# Designing a nanobody against isopentenyl-diphosphate Delta-isomerase

The surface this nanobody covers on bacterial isopentenyl-diphosphate Delta-isomerase is a pocket and its rim. Strands line the pocket with aromatic, aliphatic and charged side chains, while loops supply most of the rim.

Target sequence: MELWDIYNEERIKTGRSIVRGIEMERGDYHLIVHIAIINSKSQMLVQRRQTTKKGWPGKWDISVGGCVIKGERSKQAAQRELREELGINLCFEEKRADFTINFDGGFDDIYVIKGDYDLAELCLQESEVLAVKWIDVDEIMKMIDKDEFVPYPKSYIQLLFDTVIRPVYL

Starting nanobody: QVQLVESGGGLVQPGGSLRLSCAASGFTVSDSIMIWVRQAPGKGPEWIAYIIGERPSNRDDSTKGRFTISRDNAKNTLYLQMTSLKPEDTALYYCARLSLFFHDKIYRGPGTQVTVSS

This is the structural model for those sequences.
């Protein structure tokens, strides 16, 4: 049983919580996190979503994503999801989200991480992650065109890479 | 409250056509990711087609070129135009609202039955 804190539209906790999967009321918001891992060769670690996932089953996605559970800050959720899905232990205490996407029912904190990881040494959460690979921005764009990747706006994908390459946007 | 209500299903002969409708209330279809899904008896759900913004996409190889997703923003309604229907297209068809970023949230309707039989 996973609980979420409920936030209002200004991202202030309301003091209420909800069980994951229960319909949220209009005006109620929750937090999610996403992590994009980009290596020294300008490739992103991408994951293929399990075929059993409710959303975008079997599609390729950015490195890690998940919900912020009750009592967590977004950085704590990012640290937890990275460990759970890929087996990567990384401390997020000194990190802040690089940006936030506001969507209809919540806030998505995006963390862009520089790192070189050996895929053979990852510990994939088999219930969530079917496969992983390193691909560059051009290949991701081609996969979006072929409907093989979650169809994010191409500008969003480009921004993830630009955050690592062009830190002036801090 | 979010509601989706499908209609336009029924019995049709092989090679025939149907247009399914999905009337939405409680949210704006044009601001959402909308999808058609079918589920045949004893099978898991199959994602047929989705629409984001102005771009439709059909990623089910068995229906590509035969099924077209569209919407009417003034009526807040999603459509699935089905042509060249085959017996294997027999299923419960439903529409759903999805999120790009929050993958868990799926609002769906009760569905409309399509039966393709001689």
């Amino acid at each position: 049983m996973e609980l979420w804190d409920i936030y209002n539209e200004e991202r202030i906790k309301t003091g209420r919580s909800i069980v994951r999967g229960i319909e949220m009321e209009r005006g109620d918001y929750h937090l999610i996190v996403h992590i994009a891992i980009i290596n020294s060769k300008s490739q992103m670690l991408v994951q293929r979503r399990q075929t059993t996932k409710k959303g975008w089953p079997g599609k390729w996605d950015i490195s890690v994503g998940g919900c912020v559970i009750k009592g967590e800050r977004s950085k704590q959720a990012a640290q937890r999801e990275l460990r759970e899905e890929l087996g990567i232990n990384l401390c997020f205490e000194e990190k802040r989200a690089d940006f936030t996407i506001n969507f209809d029912g919540g806030f998505d904190d995006i963390y862009v991480i520089k790192g070189d990881y050996d895929l053979a040494e990852l510990c994939l959460q088999e219930s969530e992650v079917l496969a992983v690979k390193w691909i560059d921005v051009d290949e991701i764009m081609k996969m979006i065109d072929k409907d093989e990747f979650v169809p994010y706006p191409k500008s969003y994908i480009q921004l993830l890479f630009d955050t690592v390459i062009r830190p002036v946007y801090l | 409250q979010v509601q989706l209500v499908e209609s336009g299903g029924g019995l049709v002969q092989p090679g025939g056509s149907l247009r399914l409708s999905c009337a939405a209330s409680g949210f704006t279809v044009s601001d959402s990711i909308m999808i058609w899904v079918r589920q045949a008896p004893g099978k898991g759900p199959e994602w047929i087609a989705y629409i984001i913004g102005e771009r439709p996409s059909n990623r089910d190889d068995s229906t590509k070129g035969r099924f077209t997703i569209s919407r009417d923003n003034a009526k807040n309604t999603l459509y699935l135009q089905m042509t060249s229907l085959k017996p294997e297209d027999t299923a419960l068809y439903y529409c759903a609202r999805l999120s790009l970023f929050f993958h868990d949230k799926i609002y769906r309707g009760p569905g409309t039955q399509v039966t393709v039989s001689s």

Numbering runs sequentially along each chain, without an antibody scheme. The structures are computed rather than measured, so every effect on binding is a prediction.

At the start, the binder's CDR3 loop reaches the strands, while CDR1, CDR2 and framework Trp47 gather around target Trp56. Each mutant is built from and compared with the incumbent, the best design so far. Its substitutions carry forward only if it becomes the incumbent.

## Around target Trp56 and Pro151

Changing binder Ser99 to Asn and Phe101 to Ser is expected to hurt. In the incumbent, the Ser99 backbone hydrogen-bonds to target Trp56, and Phe101 lies against target Ile101, Tyr152 and Tyr156. The mutant cannot be placed reliably. Lost hydrophobic contact is a plausible cause, but either substitution could be responsible.

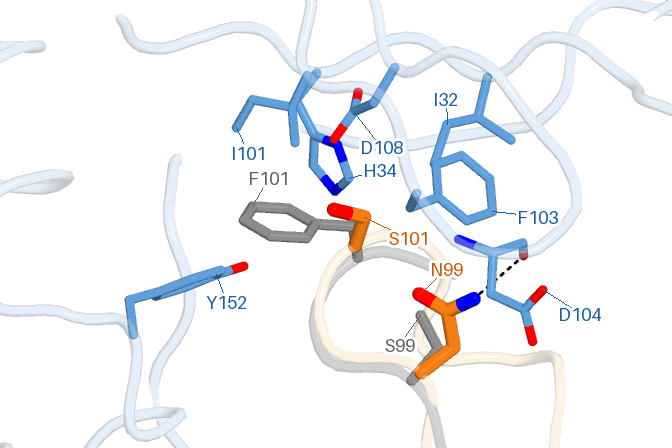
Binder Phe101 to Ser and Ser99 to Asn, with old side chains gray, new ones orange, and target residues including Ile101, Phe103 and Tyr152 blue. Dashes in these pictures mark polar contacts in a single prediction; some don't hold up in repeat predictions, and the text doesn't count them.

Changing binder Ile52 to Met and Leu98 to Val is expected to help, and this mutant becomes the incumbent. Met52 keeps the CDR2 contact with target Pro151, while Val98 meets target Trp56 where leucine had no steady partner. Fuller cover of the tryptophan may explain the gain, though neither substitution is tested alone.

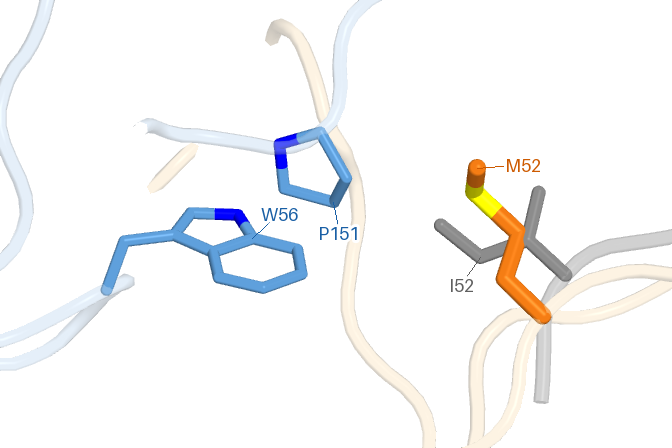
Binder Ile52 to Met beside target Trp56 and Pro151.

Together, binder Arg97 to Gly and Leu100 to Ile are expected to hurt greatly. Arg97 forms a salt bridge with target Asp104, and Leu100 nestles among target Trp56, Pro151 and Tyr152. No trustworthy model of the mutant complex emerges, but glycine cannot make that bridge and may loosen the base of CDR3.

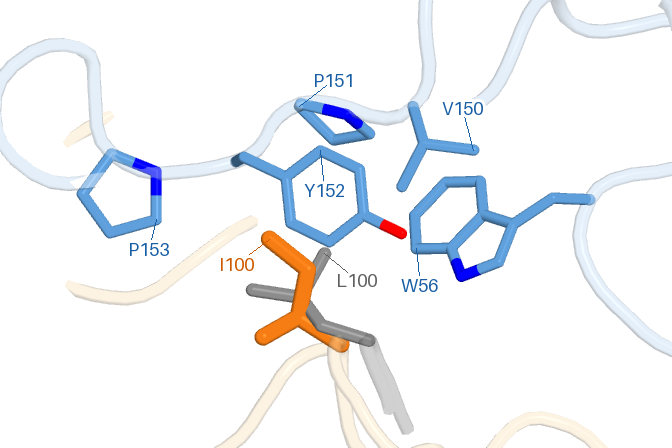
Binder Leu100 to Ile among target Trp56, Pro151 and Tyr152.

## The CDR3 tip and the rim

Binder Phe102 to Asn is expected to make little difference, so the incumbent stays. The phenyl ring contacts target Trp4, His30, Cys67 and Phe103. Asparagine still touches Phe103 and hydrogen-bonds to His30, which may compensate for the lost nonpolar surface.

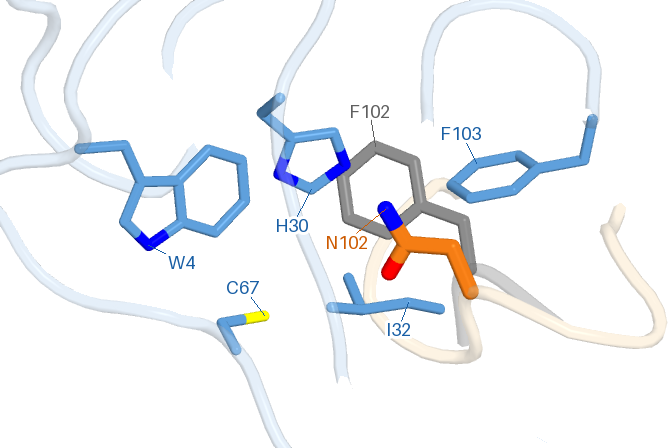
Binder Phe102 to Asn near target Trp4, His30 and Phe103.

On its own, binder Leu100 to Ile is expected to be neutral. Isoleucine retains target Tyr152 but gives up Trp56 and Pro151. This tolerance suggests that the earlier large loss comes from Arg97 to Gly, alone or through the combination.

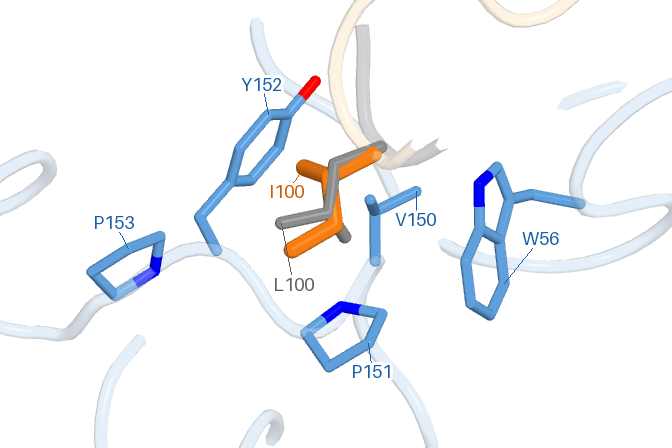
Binder Leu100 to Ile with target Trp56, Pro151 and Tyr152.

No real change is expected from binder Asn58 to Asp in CDR2. Asparagine hydrogen-bonds to the backbone of target Lys146 and rests against Asp147, whereas aspartate only grazes Asp147. These rim contacts seem dispensable here.

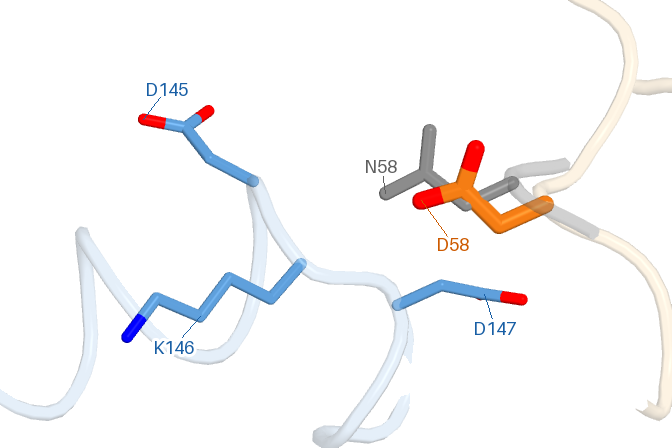
Binder Asn58 to Asp beside target Asp145, Lys146 and Asp147.

The mutant combining binder Ile33 to Leu and Ile106 to Lys is expected to hurt binding severely. Ile33, in CDR1, contacts target Trp56, and Ile106 lies along target Lys54. Altered shape beside the tryptophan or repulsion between lysines could be responsible, but the mutant's placement is too uncertain to tell.

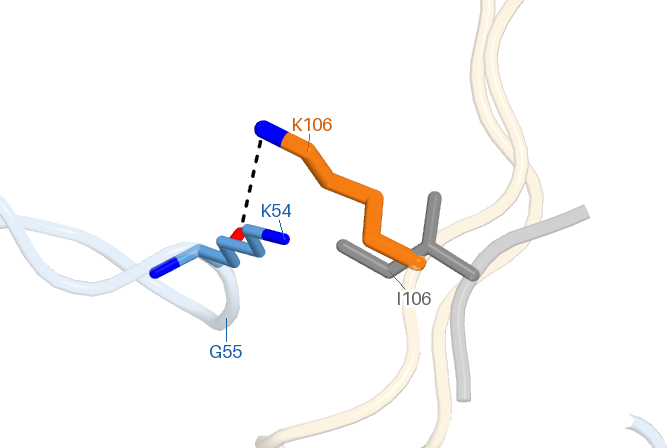
Binder Ile106 to Lys near target Lys54 and Gly55.

## Inside the pocket

Binder His103 to Lys is expected to help, and it joins the incumbent. Histidine contacts target Arg49 and Trp56, with a hydrogen bond to the arginine. Lysine loses that bond but keeps both neighbors, touches target Val150, hydrogen-bonds to Tyr152 and forms a salt bridge with Asp61. Its long chain apparently reaches partners that outweigh the nearby positive charge of Arg49.

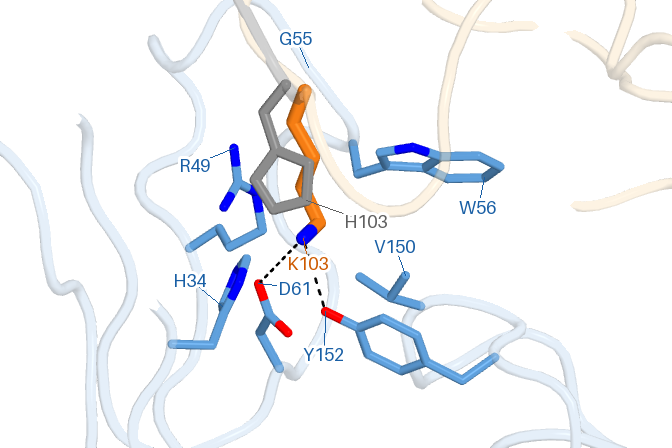
Binder His103 to Lys among target Arg49, Trp56, Asp61 and Tyr152.

With binder Phe102 to Met, binding is expected to stay about level. Methionine preserves contact with target Trp4, His30 and Phe103 but loses Ile32, while binder Lys103 gains a hydrogen bond to target His34. A flexible nonpolar chain seems an adequate substitute for the ring, although the incumbent keeps Phe102.

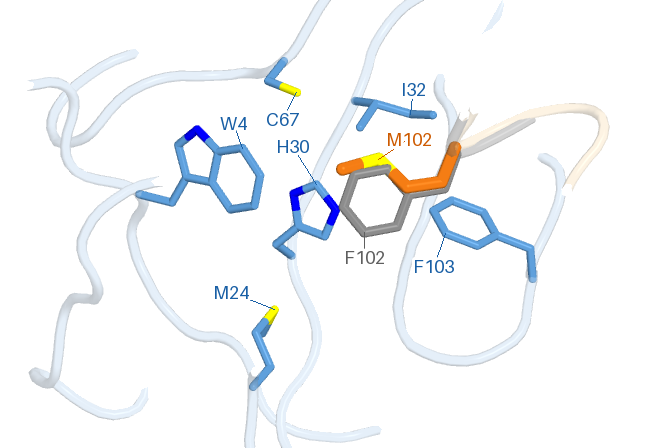
Binder Phe102 to Met near target Trp4, His30, Ile32 and Phe103.

## CDR2 and target Asp147

Pairing binder Tyr50 to Phe with Asp104 to Ser is expected neither to help nor to hurt. Phe50 still lies against target Trp56, Asp147 and Pro151 but cannot hydrogen-bond to Asp147, and Ser104 gives up a salt bridge to target Arg20. New interactions may offset these losses: binder Arg55 pairs with target Asp147 and bonds to the target Ile144 backbone, and binder Lys103 bonds to target His34.

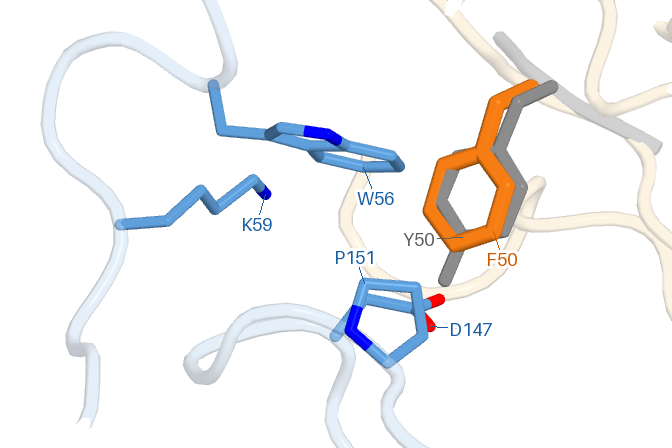
Binder Tyr50 to Phe beside target Trp56, Asp147 and Pro151.

Binder Arg59 to Lys with Val98 to Ile has little expected effect. Arginine forms a salt bridge with target Asp147 but also sits near the positive target Lys59. The new lysine merely brushes target Lys146 and Asp147, so an attraction and a repulsion may disappear together. Binder Ile98 maintains the contact with target Trp56.

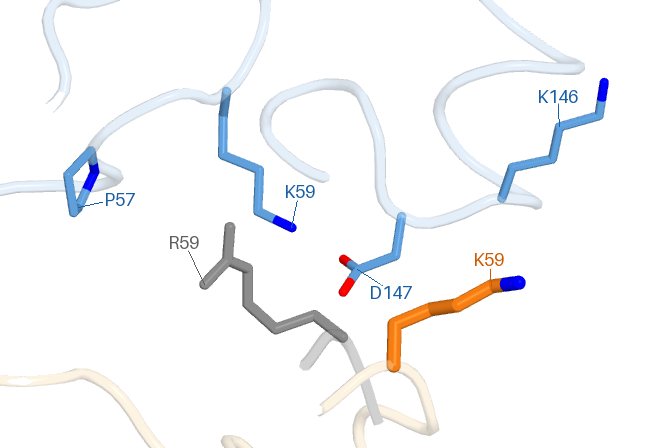
Binder Arg59 to Lys near target Lys59, Lys146 and Asp147.

For binder Tyr50 to Gln, the prediction is essentially no change. Glutamine makes only glancing contact with the tyrosine's partners, target Trp56, Asp147 and Pro151. Binder Ser57 now hydrogen-bonds to Asp147, perhaps standing in for the lost hydroxyl.

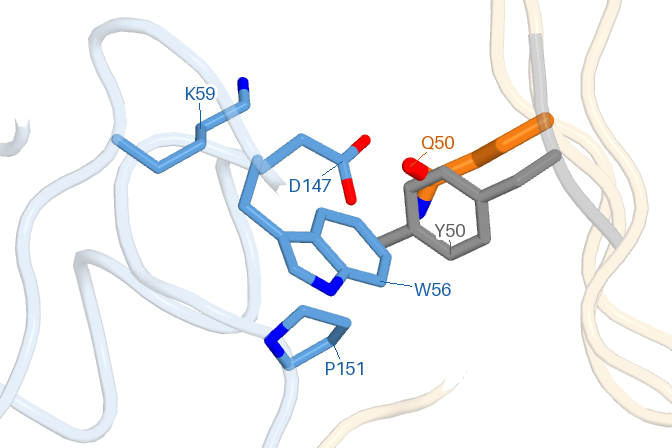
Binder Tyr50 to Gln with target Trp56, Asp147 and Pro151.

## The Pro151 patch and the flanks of CDR3

Binder Met52 to Val and Phe101 to Leu are together expected to help, and both carry forward. Val52 still contacts target Pro151. Leu101 keeps target Ile101 and Phe103 while releasing Tyr152 and Tyr156, and binder Phe102 regains target Cys67. Smaller side chains may let the loops settle better, though neither substitution can be credited alone.

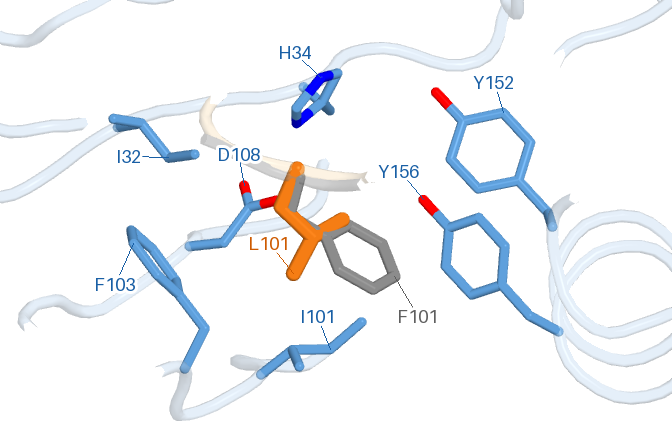
Binder Phe101 to Leu among target Ile101, Phe103, Tyr152 and Tyr156.

Combining binder Val52 to Ile with Ile106 to Glu is expected to hurt. Ile52 scarcely reaches target Pro151, and binder Phe102 loses target Cys67. Glu106 lies against target Lys54, as isoleucine does, without forming a salt bridge. Opposite charges need not pair, although the loss could arise from either substitution.

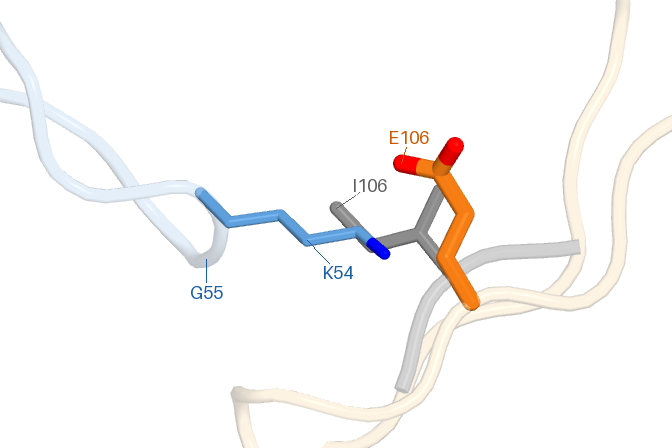
Binder Ile106 to Glu beside target Lys54 and Gly55.

Binder Ser99 to Gly is expected to leave binding much as it is. The hydrogen bond to target Trp56 uses the binder's backbone and survives, which probably explains why the side chain can be spared.

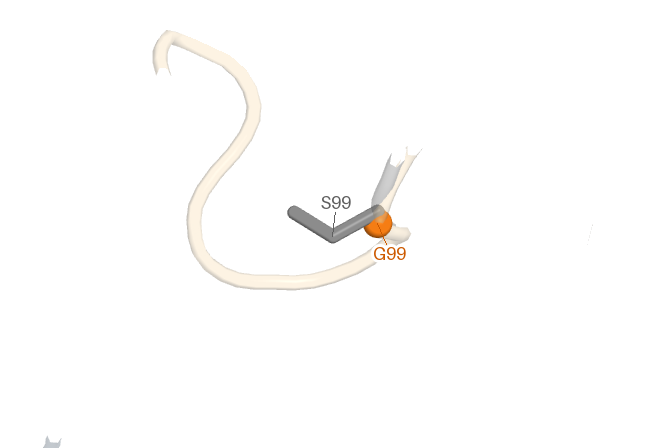
Binder Ser99 to Gly, with no target residue near enough to draw.

Binder Phe102 to Trp, made alongside Lys105 to Leu, is expected to hurt. Tryptophan keeps target Trp4, His30 and Phe103 but trades Ile32 and Cys67 for Met24 and Gly105. Leu105 loses the lysine's faint touch on target Met24. Binder Ile106 also leaves target Lys54, although binder Lys103 gains a bond to target His34. The larger ring may fit the pocket poorly, but its effect is not isolated.

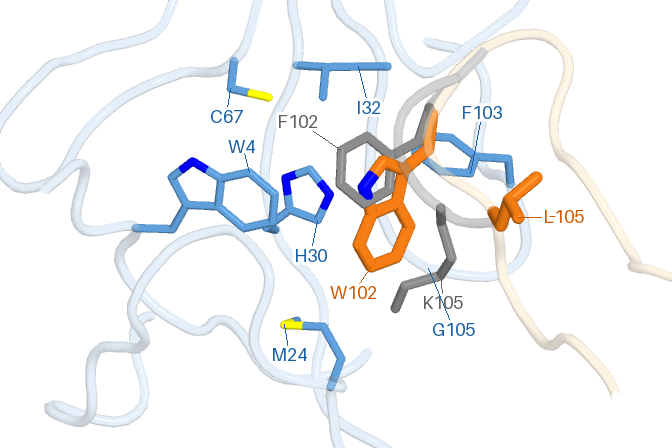
Binder Phe102 to Trp and Lys105 to Leu near target Trp4, Met24, Ile32 and Cys67.

Binder Lys105 to Asp is expected to help, giving a new incumbent. Lysine skims target Met24 and aspartate has no steady partner, so direct contacts do not explain the gain. The effect may be indirect, since binder Asn58 now rests against target Asp147 and binder Asp104 against target Lys54.

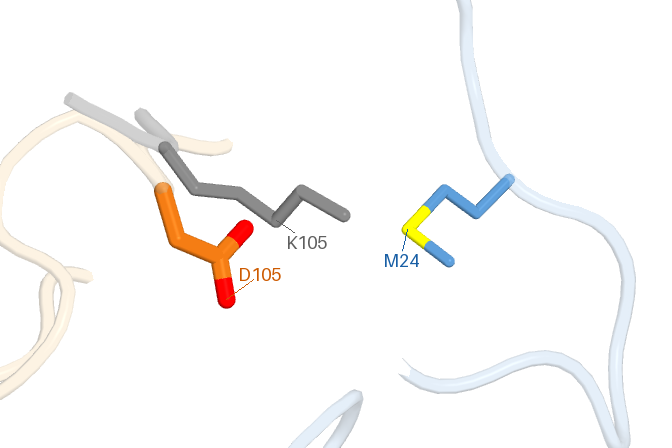
Binder Lys105 to Asp near target Met24.

## The whole interface

The best design carries Ile52 to Val, Leu98 to Val, Phe101 to Leu, His103 to Lys and Lys105 to Asp. It is predicted to bind far better than the start, and its interface is modeled with confidence.

Final nanobody: QVQLVESGGGLVQPGGSLRLSCAASGFTVSDSIMIWVRQAPGKGPEWIAYIVGERPSNRDDSTKGRFTISRDNAKNTLYLQMTSLKPEDTALYYCARVSLLFKDDIYRGPGTQVTVSS

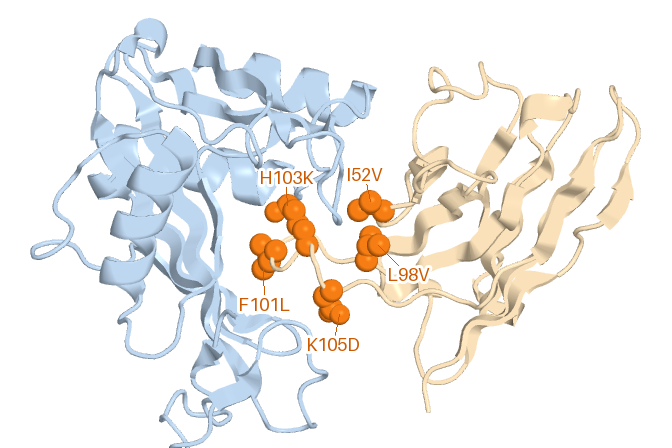
The final complex, with the target pale blue, the binder pale orange and side chains that differ from the start as orange spheres.

The predictions favor a largely nonpolar collar around target Trp56, built from binder Ile33, Trp47, Tyr50, Val98 and Leu100, with Val52 against target Pro151. In the pocket, they favor hydrophobic side chains at binder 101 and 102, here leucine and phenylalanine, and a lysine at 103 that reaches target Asp61 and Tyr152. At the ends of CDR3, they favor keeping binder Arg97 and Ile106 and placing aspartate at 105.

Binder positions 50, 58, 59 and 104 tolerate the replacements tried, as 99 tolerates glycine and 102 methionine or asparagine. The predictions argue most strongly against glycine at binder 97 and against Leu33 with Lys106. They also disfavor Asn99 with Ser101, Ile52 with Glu106, and Trp102 with Leu105. All of these warnings come from paired substitutions, so they apply most firmly to the combinations.